The target is a recombinase domain-containing protein from Desulfobacteraceae bacterium IS3, possibly a single domain of it.

Target sequence: MTEKRTDILLDDIKNNLLKIKEYRDMGIPVRKLREYTLPIKNDLKEWILDQRSQNISYQKIEAKLHQEGVLTLSGKRKWDSRTICKIEKGKVLK

Starting nanobody, numbered sequentially like the target: QVQLVESGGGLVQAGGSLRLSCAASGSDISRYDMGWYRQAPGKQREVVATSKTGGGTDYADSVKGRFTISRDNDKNTVDLQMNNLKPEDTADYYCRAIRTTGRGGELDYWGQGTQVTVSS

All structures and binding outcomes here are computed predictions, not measurements.

## Design 1: G105D, E106S, L107V

The starting nanobody is our reference. In its CDR3 loop, G105 and E106 graze the target, while L107 packs against the target's N16, I20, Y23, Y36 and I40. Would G105D, E106S and L107V leave binding unaffected?

No, predicted binding drops sharply, and no reliable pose emerges. Any of the three mutations could be responsible.

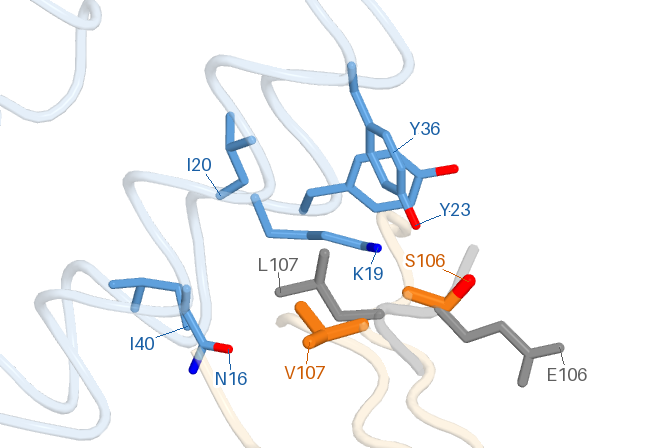
L107V and E106S overlaid on the reference pose near target N16, Y23 and Y36, with old side chains gray, new ones orange and target residues blue. Each close-up shows one of several predicted models, with close polar atoms joined by dashes; some don't hold up in repeat predictions, and the text doesn't count them.

## Design 2: L107V

What does L107V alone, at that same largely hydrophobic patch, do to complex formation?

It is predicted to be strongly disfavoured, again without a dependable pose. Valine is one carbon smaller and probably cannot reach far enough. This mutation could by itself explain the previous result.

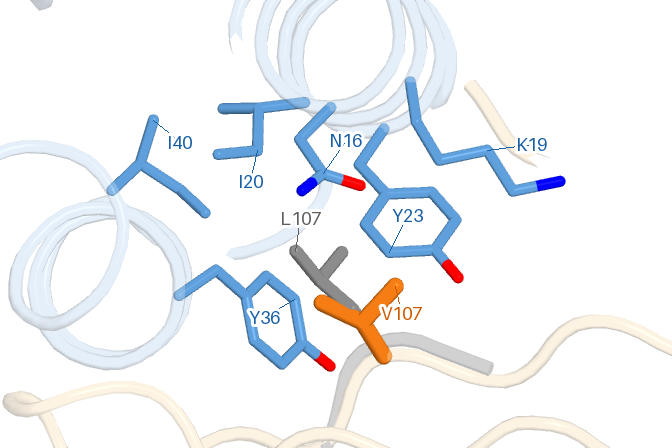
L107V overlaid on the reference pose near target I20, Y23 and I40.

## Design 3: D28W

In CDR1, D28 forms a salt bridge with the target's R5, packs against I8 and D12, and makes a backbone hydrogen bond to D12. Is binding impaired by D28W?

Yes, severely in the prediction, which finds no convincing pose. Tryptophan removes the charge that pairs with R5 and may crowd the helix.

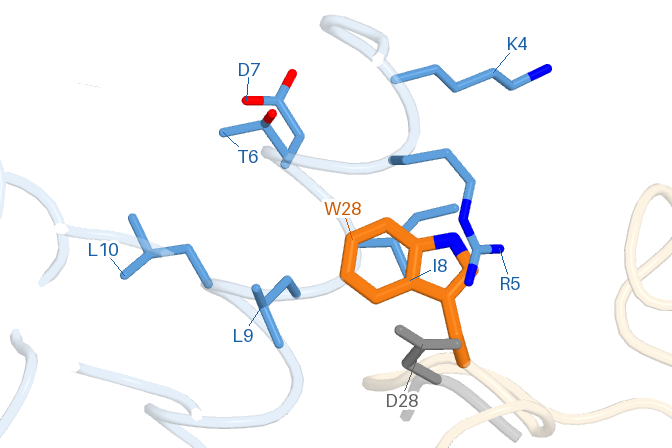
D28W overlaid on the reference pose near target R5, I8 and L9.

## Design 4: E106A

The binder's E106 only brushes the target's Y36. What verdict describes the predicted consequence of E106A?

Improvement. A106 packs against Y36, and the binder's R99 gains a hydrogen bond to the backbone of target P39, although L107 loses target I20. A small nonpolar side chain may let this loop settle against the ring. This design becomes the reference.

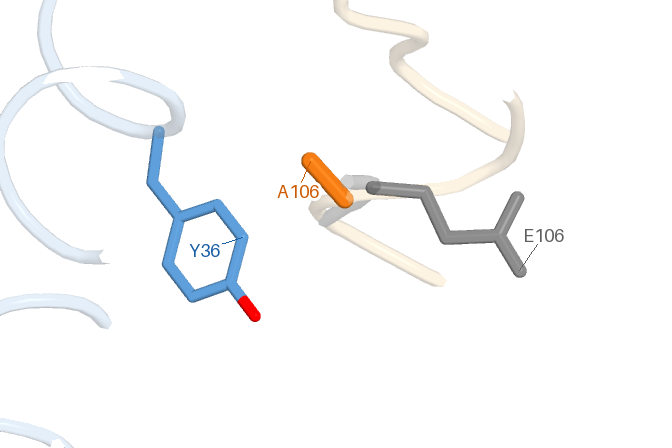
E106A beside target Y36.

## Design 5: T101L, G102Q, L107I

The binder's T101 rests on target E35 and Y36, G102 has no lasting contact, and L107 now lies against target N16, K19 and Y23. Is combining T101L, G102Q and L107I a downgrade?

No, it is a predicted upgrade, and all three carry forward. L101 packs against Y36, I107 keeps only N16, and Q102 finds no steady partner. R99 loses its bond to P39, and the binder's R31 sits near the like-charged target R5. Leucine may suit the aromatic Y36, but the contacts do not explain the gain.

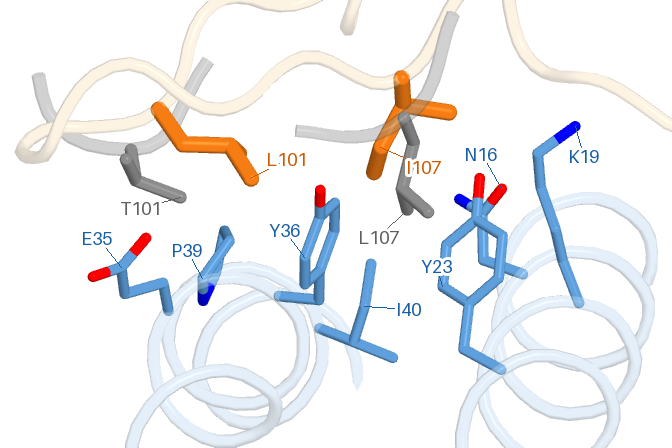
L107I and T101L near target N16, Y23 and Y36.

## Design 6: L101I, R103Y

The binder's L101 touches target Y36, and R103 forms a salt bridge with target E35. How does a design with L101I and R103Y fare?

It is predicted to fare worse than the reference. I101 touches E35 and Y36, while Y103 packs against E35 without pairing with its charge. The lost salt bridge may matter, as may isoleucine's different branching.

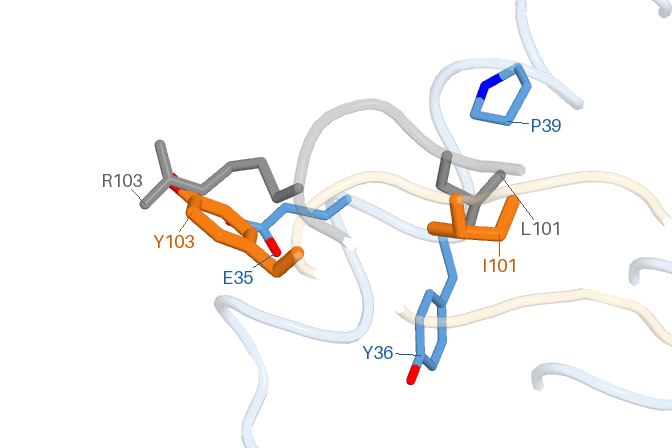
L101I and R103Y near target E35, Y36 and P39.

## Design 7: S30L, L101D

The binder's S30 hydrogen-bonds to target R5, and L101 leans on Y36. Is it true that S30L with L101D would leave binding unchanged?

No, modelled binding falls steeply, with no trustworthy pose. Leucine lacks serine's hydroxyl, and aspartate brings a negative charge near target E35. Either could be costly.

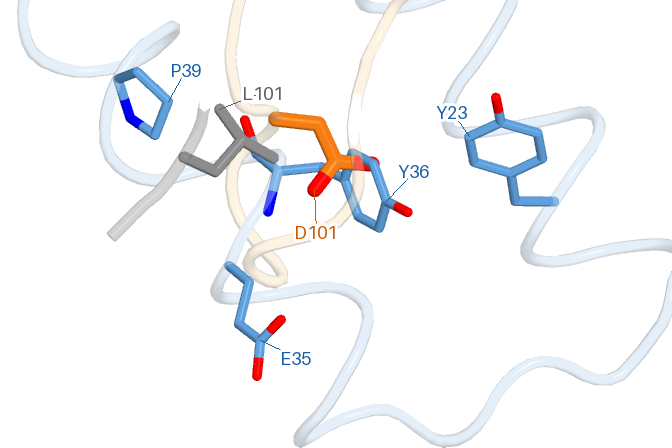
L101D overlaid on the reference pose near target E35 and Y36.

## Design 8: S27D, D28E, L101F

The binder's S27 skims target I8 and D12, D28 pairs with R5, and L101 meets Y36. How would S27D, D28E and L101F affect complex formation?

The prediction strongly disfavours it and settles on no pose. Glutamate keeps the charge but may overreach, D27 may repel D12, and phenylalanine may be too bulky.

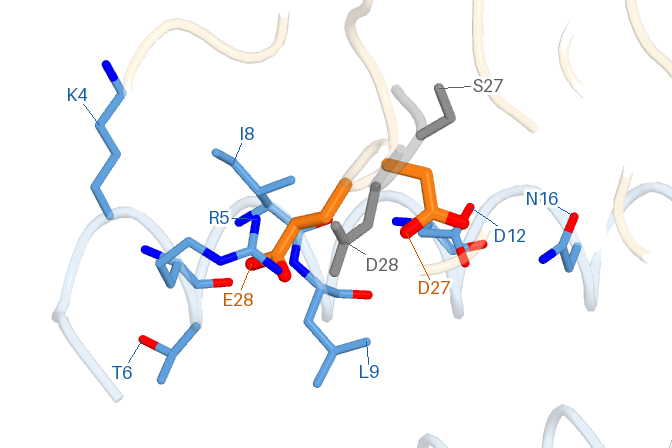
D28E and S27D overlaid on the reference pose near target R5, I8 and D12.

## Design 9: S27R, Y109E

Besides S27's light contact with target I8 and D12, the binder's Y109 hydrogen-bonds to target N16. Do S27R and Y109E impair binding?

Yes, predicted binding is far weaker, and the pose is uncertain. Arginine might have paired with D12, but it may not fit, or glutamate may be a poor substitute for the tyrosine.

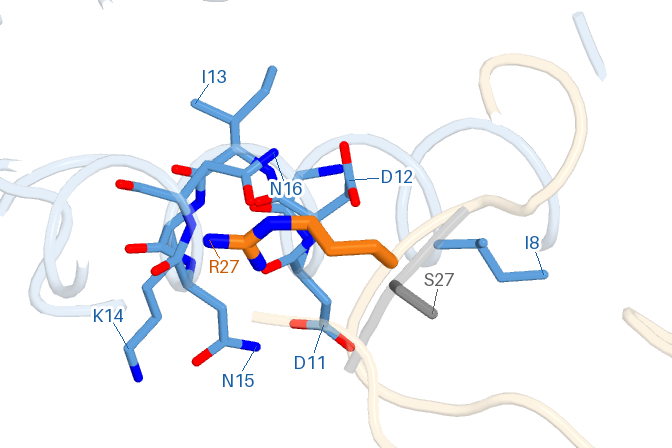
S27R overlaid on the reference pose near target I8, D11 and D12.

## Design 10: S30W, R31V

The binder's S30 bonds to target R5, while R31 packs against L9 and forms salt bridges with D43 and E46. What is expected from S30W with R31V?

Decline, and a large one, with no credible pose. Valine cannot pair with the acidic residues, which probably outweighs any relief of repulsion from R5. Tryptophan's bulk may add to the cost.

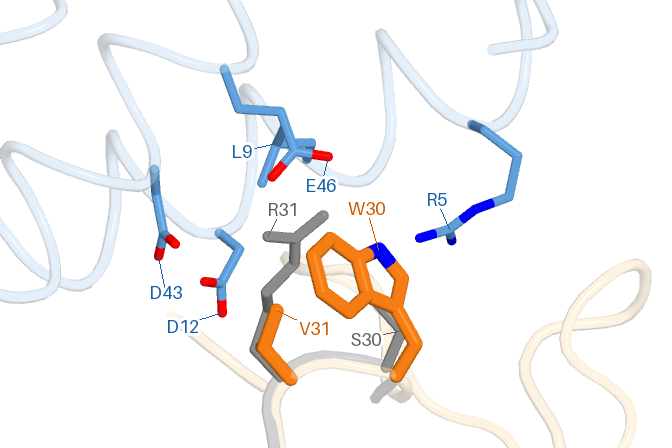
R31V and S30W overlaid on the reference pose near target R5, D43 and E46.

## Design 11: R99G, R103Y, Y109T

The binder's R99 and R103 pair with target D43 and E35 respectively, and Y109 bonds to N16. Should R99G, R103Y and Y109T count as a downgrade?

Yes, a major predicted downgrade, lacking a reliable pose. Stripping positive charge from a loop that faces acidic residues is a plausible cause, though Y109T may contribute.

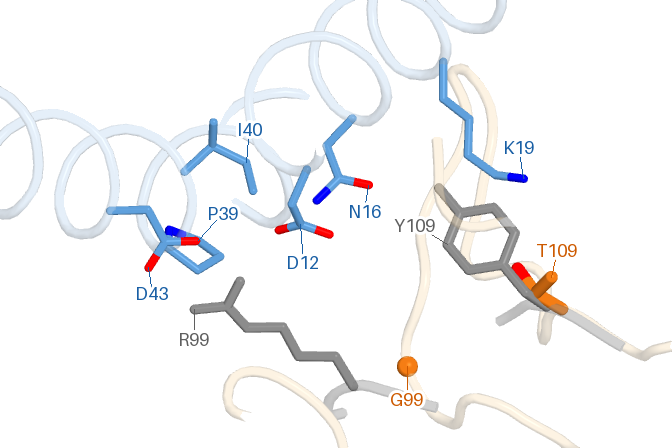
R99G and Y109T overlaid on the reference pose near target N16 and D43.

## Design 12: D28W, G105N, I107W

The binder's D28 pairs with target R5, G105 grazes E35 and Y36, and I107 touches N16. How do D28W, G105N and I107W compare with the reference?

They fare far worse in the prediction, with no clear pose. D28W did the same alone, so we learn little about its companions.

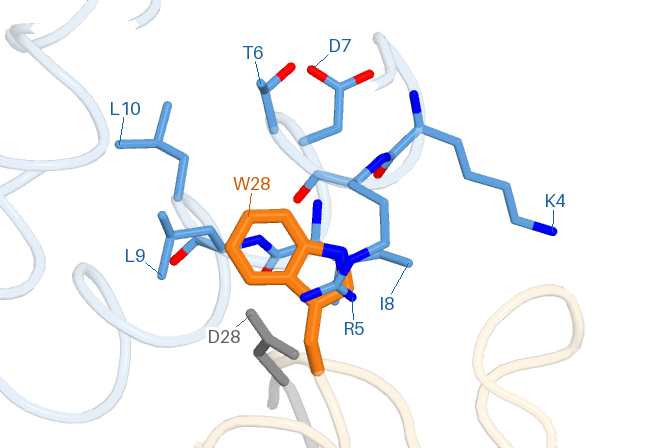
D28W overlaid on the reference pose near target R5, I8 and L9.

## Design 13: G26L, L101W, R103T

The binder's G26 makes a backbone hydrogen bond to target N15, L101 touches Y36, and R103 pairs with E35. Would binding be indifferent to G26L, L101W and R103T?

No, it is predicted to drop greatly. L26 packs against target D11, W101 spreads over E35, Y36 and P39, and T103 hydrogen-bonds to E35. The binder's R31 and I107 also gain packing, but D28 loses its hold on target I8 and D12. The new contacts apparently cannot make up for a disturbed CDR1 and the lost E35 salt bridge.

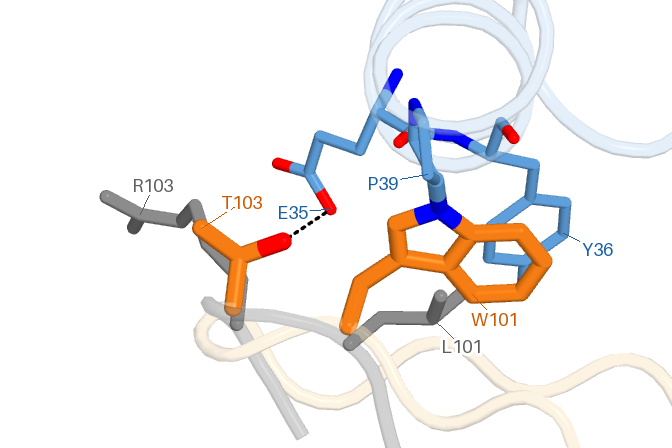
L101W and R103T near target E35, Y36 and P39.

## Design 14: D28S, S30P, R99V

The binder's D28 and S30 both engage target R5, and R99 pairs with D43. What happens to complex formation with D28S, S30P and R99V?

It is predicted to be heavily disfavoured, and no firm pose appears. Both loops lose charge pairing, and proline may also distort CDR1.

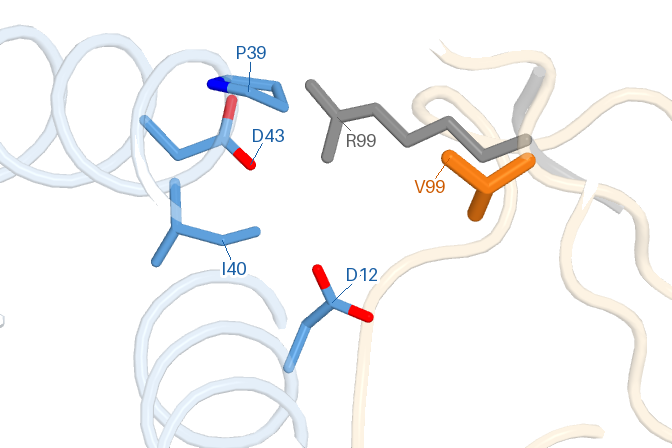
R99V overlaid on the reference pose near target D12 and D43.

## Design 15: S27D, D28N, A106T

The binder's S27 lies near target D12, D28 pairs with R5, and A106 now only brushes Y36. Is binding harmed by S27D, D28N and A106T?

Yes, greatly according to the prediction, which leaves the pose unresolved. Asparagine keeps aspartate's shape without its charge, hinting that the charge matters, but neither other mutation is ruled out.

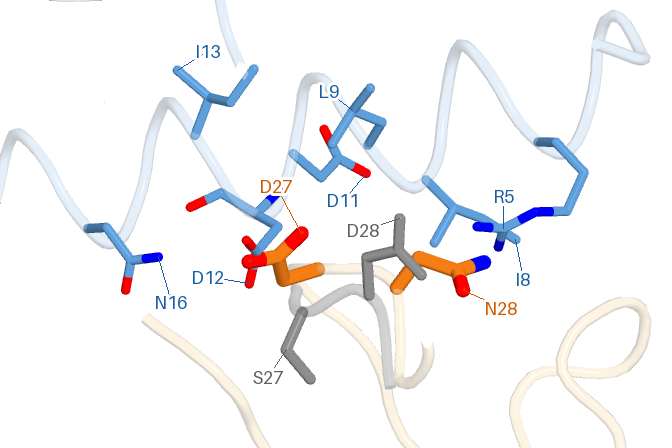
D28N and S27D overlaid on the reference pose near target R5 and D12.

## Design 16: D28T, R99K

The binder's D28 and R99 form salt bridges with target R5 and D43 respectively. Which word sums up the expected effect of D28T with R99K?

Decline, a steep one, with no dependable pose. Lysine stays positive but lacks arginine's reach and forked tip. Since every replacement of D28 has accompanied a large loss, D28T may suffice to explain it.

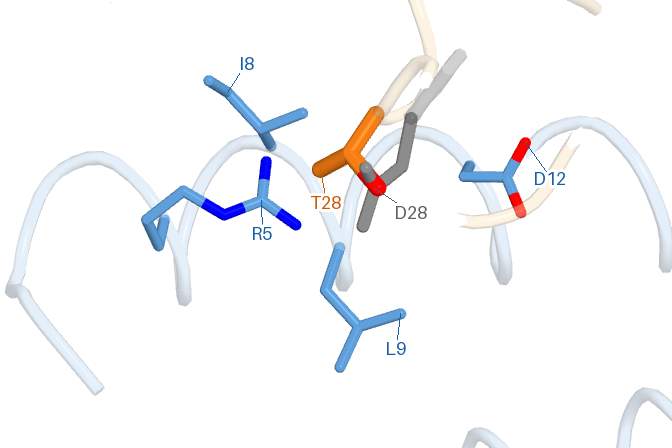
D28T overlaid on the reference pose near target R5, I8 and D12.

## Design 17: Y32Q, A106E

The binder's Y32 packs against target D12 and hydrogen-bonds to D12 and N16, while A106 skims Y36. Are Y32Q and A106E a downgrade?

No, they are a predicted upgrade and become the reference. Q32 keeps a hydrogen bond to D12, and the restored E106 makes a backbone hydrogen bond to target Y23. The binder's D74 gains a backbone bond to target K4, and I107 packs against K19. Alanine was preferred earlier, so position 106 may depend on its neighbours, or Y32Q may supply the gain.

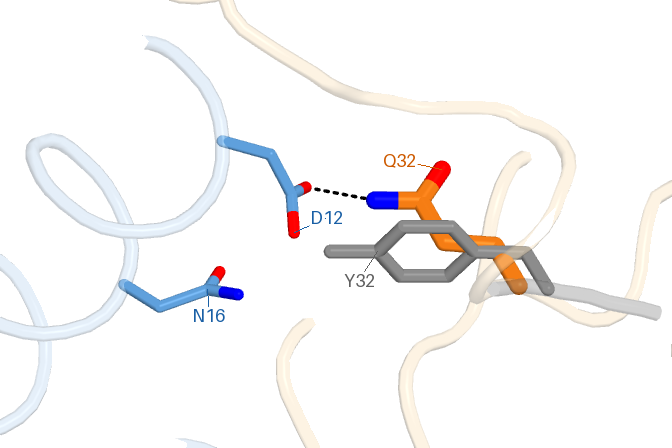
Y32Q beside target D12 and N16.

## What the target wants

Design 17 is the best overall, with a confidently modelled interface and far better predicted binding than the start. It carries Y32Q, T101L, G102Q and L107I.

Final sequence: QVQLVESGGGLVQAGGSLRLSCAASGSDISRQDMGWYRQAPGKQREVVATSKTGGGTDYADSVKGRFTISRDNDKNTVDLQMNNLKPEDTADYYCRAIRTLQRGGEIDYWGQGTQVTVSS

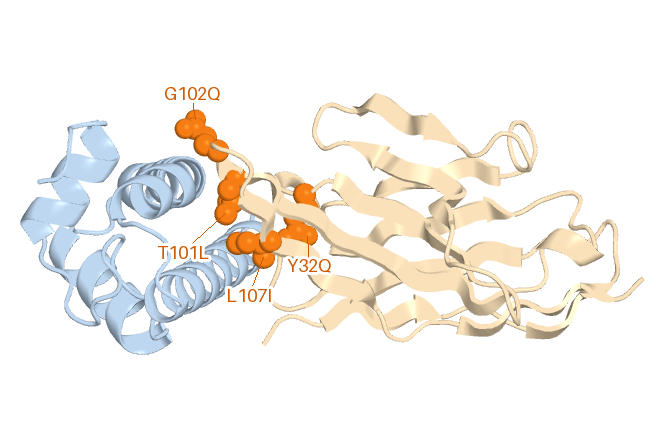
The final complex, with the target pale blue, the binder pale orange and side chains that differ from the start as orange spheres.

The predictions favour a binder that matches the charges on these helices: D28 and the small polar S30 facing target R5, R31 facing D43 and E46, and R99 facing D12 and D43. G26 bonds to target N15 through its backbone, and glutamine at 32 serves target D12.

In CDR3, they favour leucine at 101 against target Y36, and leucine or isoleucine at 107 near N16 and K19. Q102, R103 and Y109 add packing, while 106 accepts alanine or glutamate depending on context.

The clearest things to avoid are valine at 107 and tryptophan at 28, each predicted to be very costly alone. Evidence from combined mutations also argues against other replacements of D28, removing the interface arginines, charging position 27, and adding bulk at 26 or 30.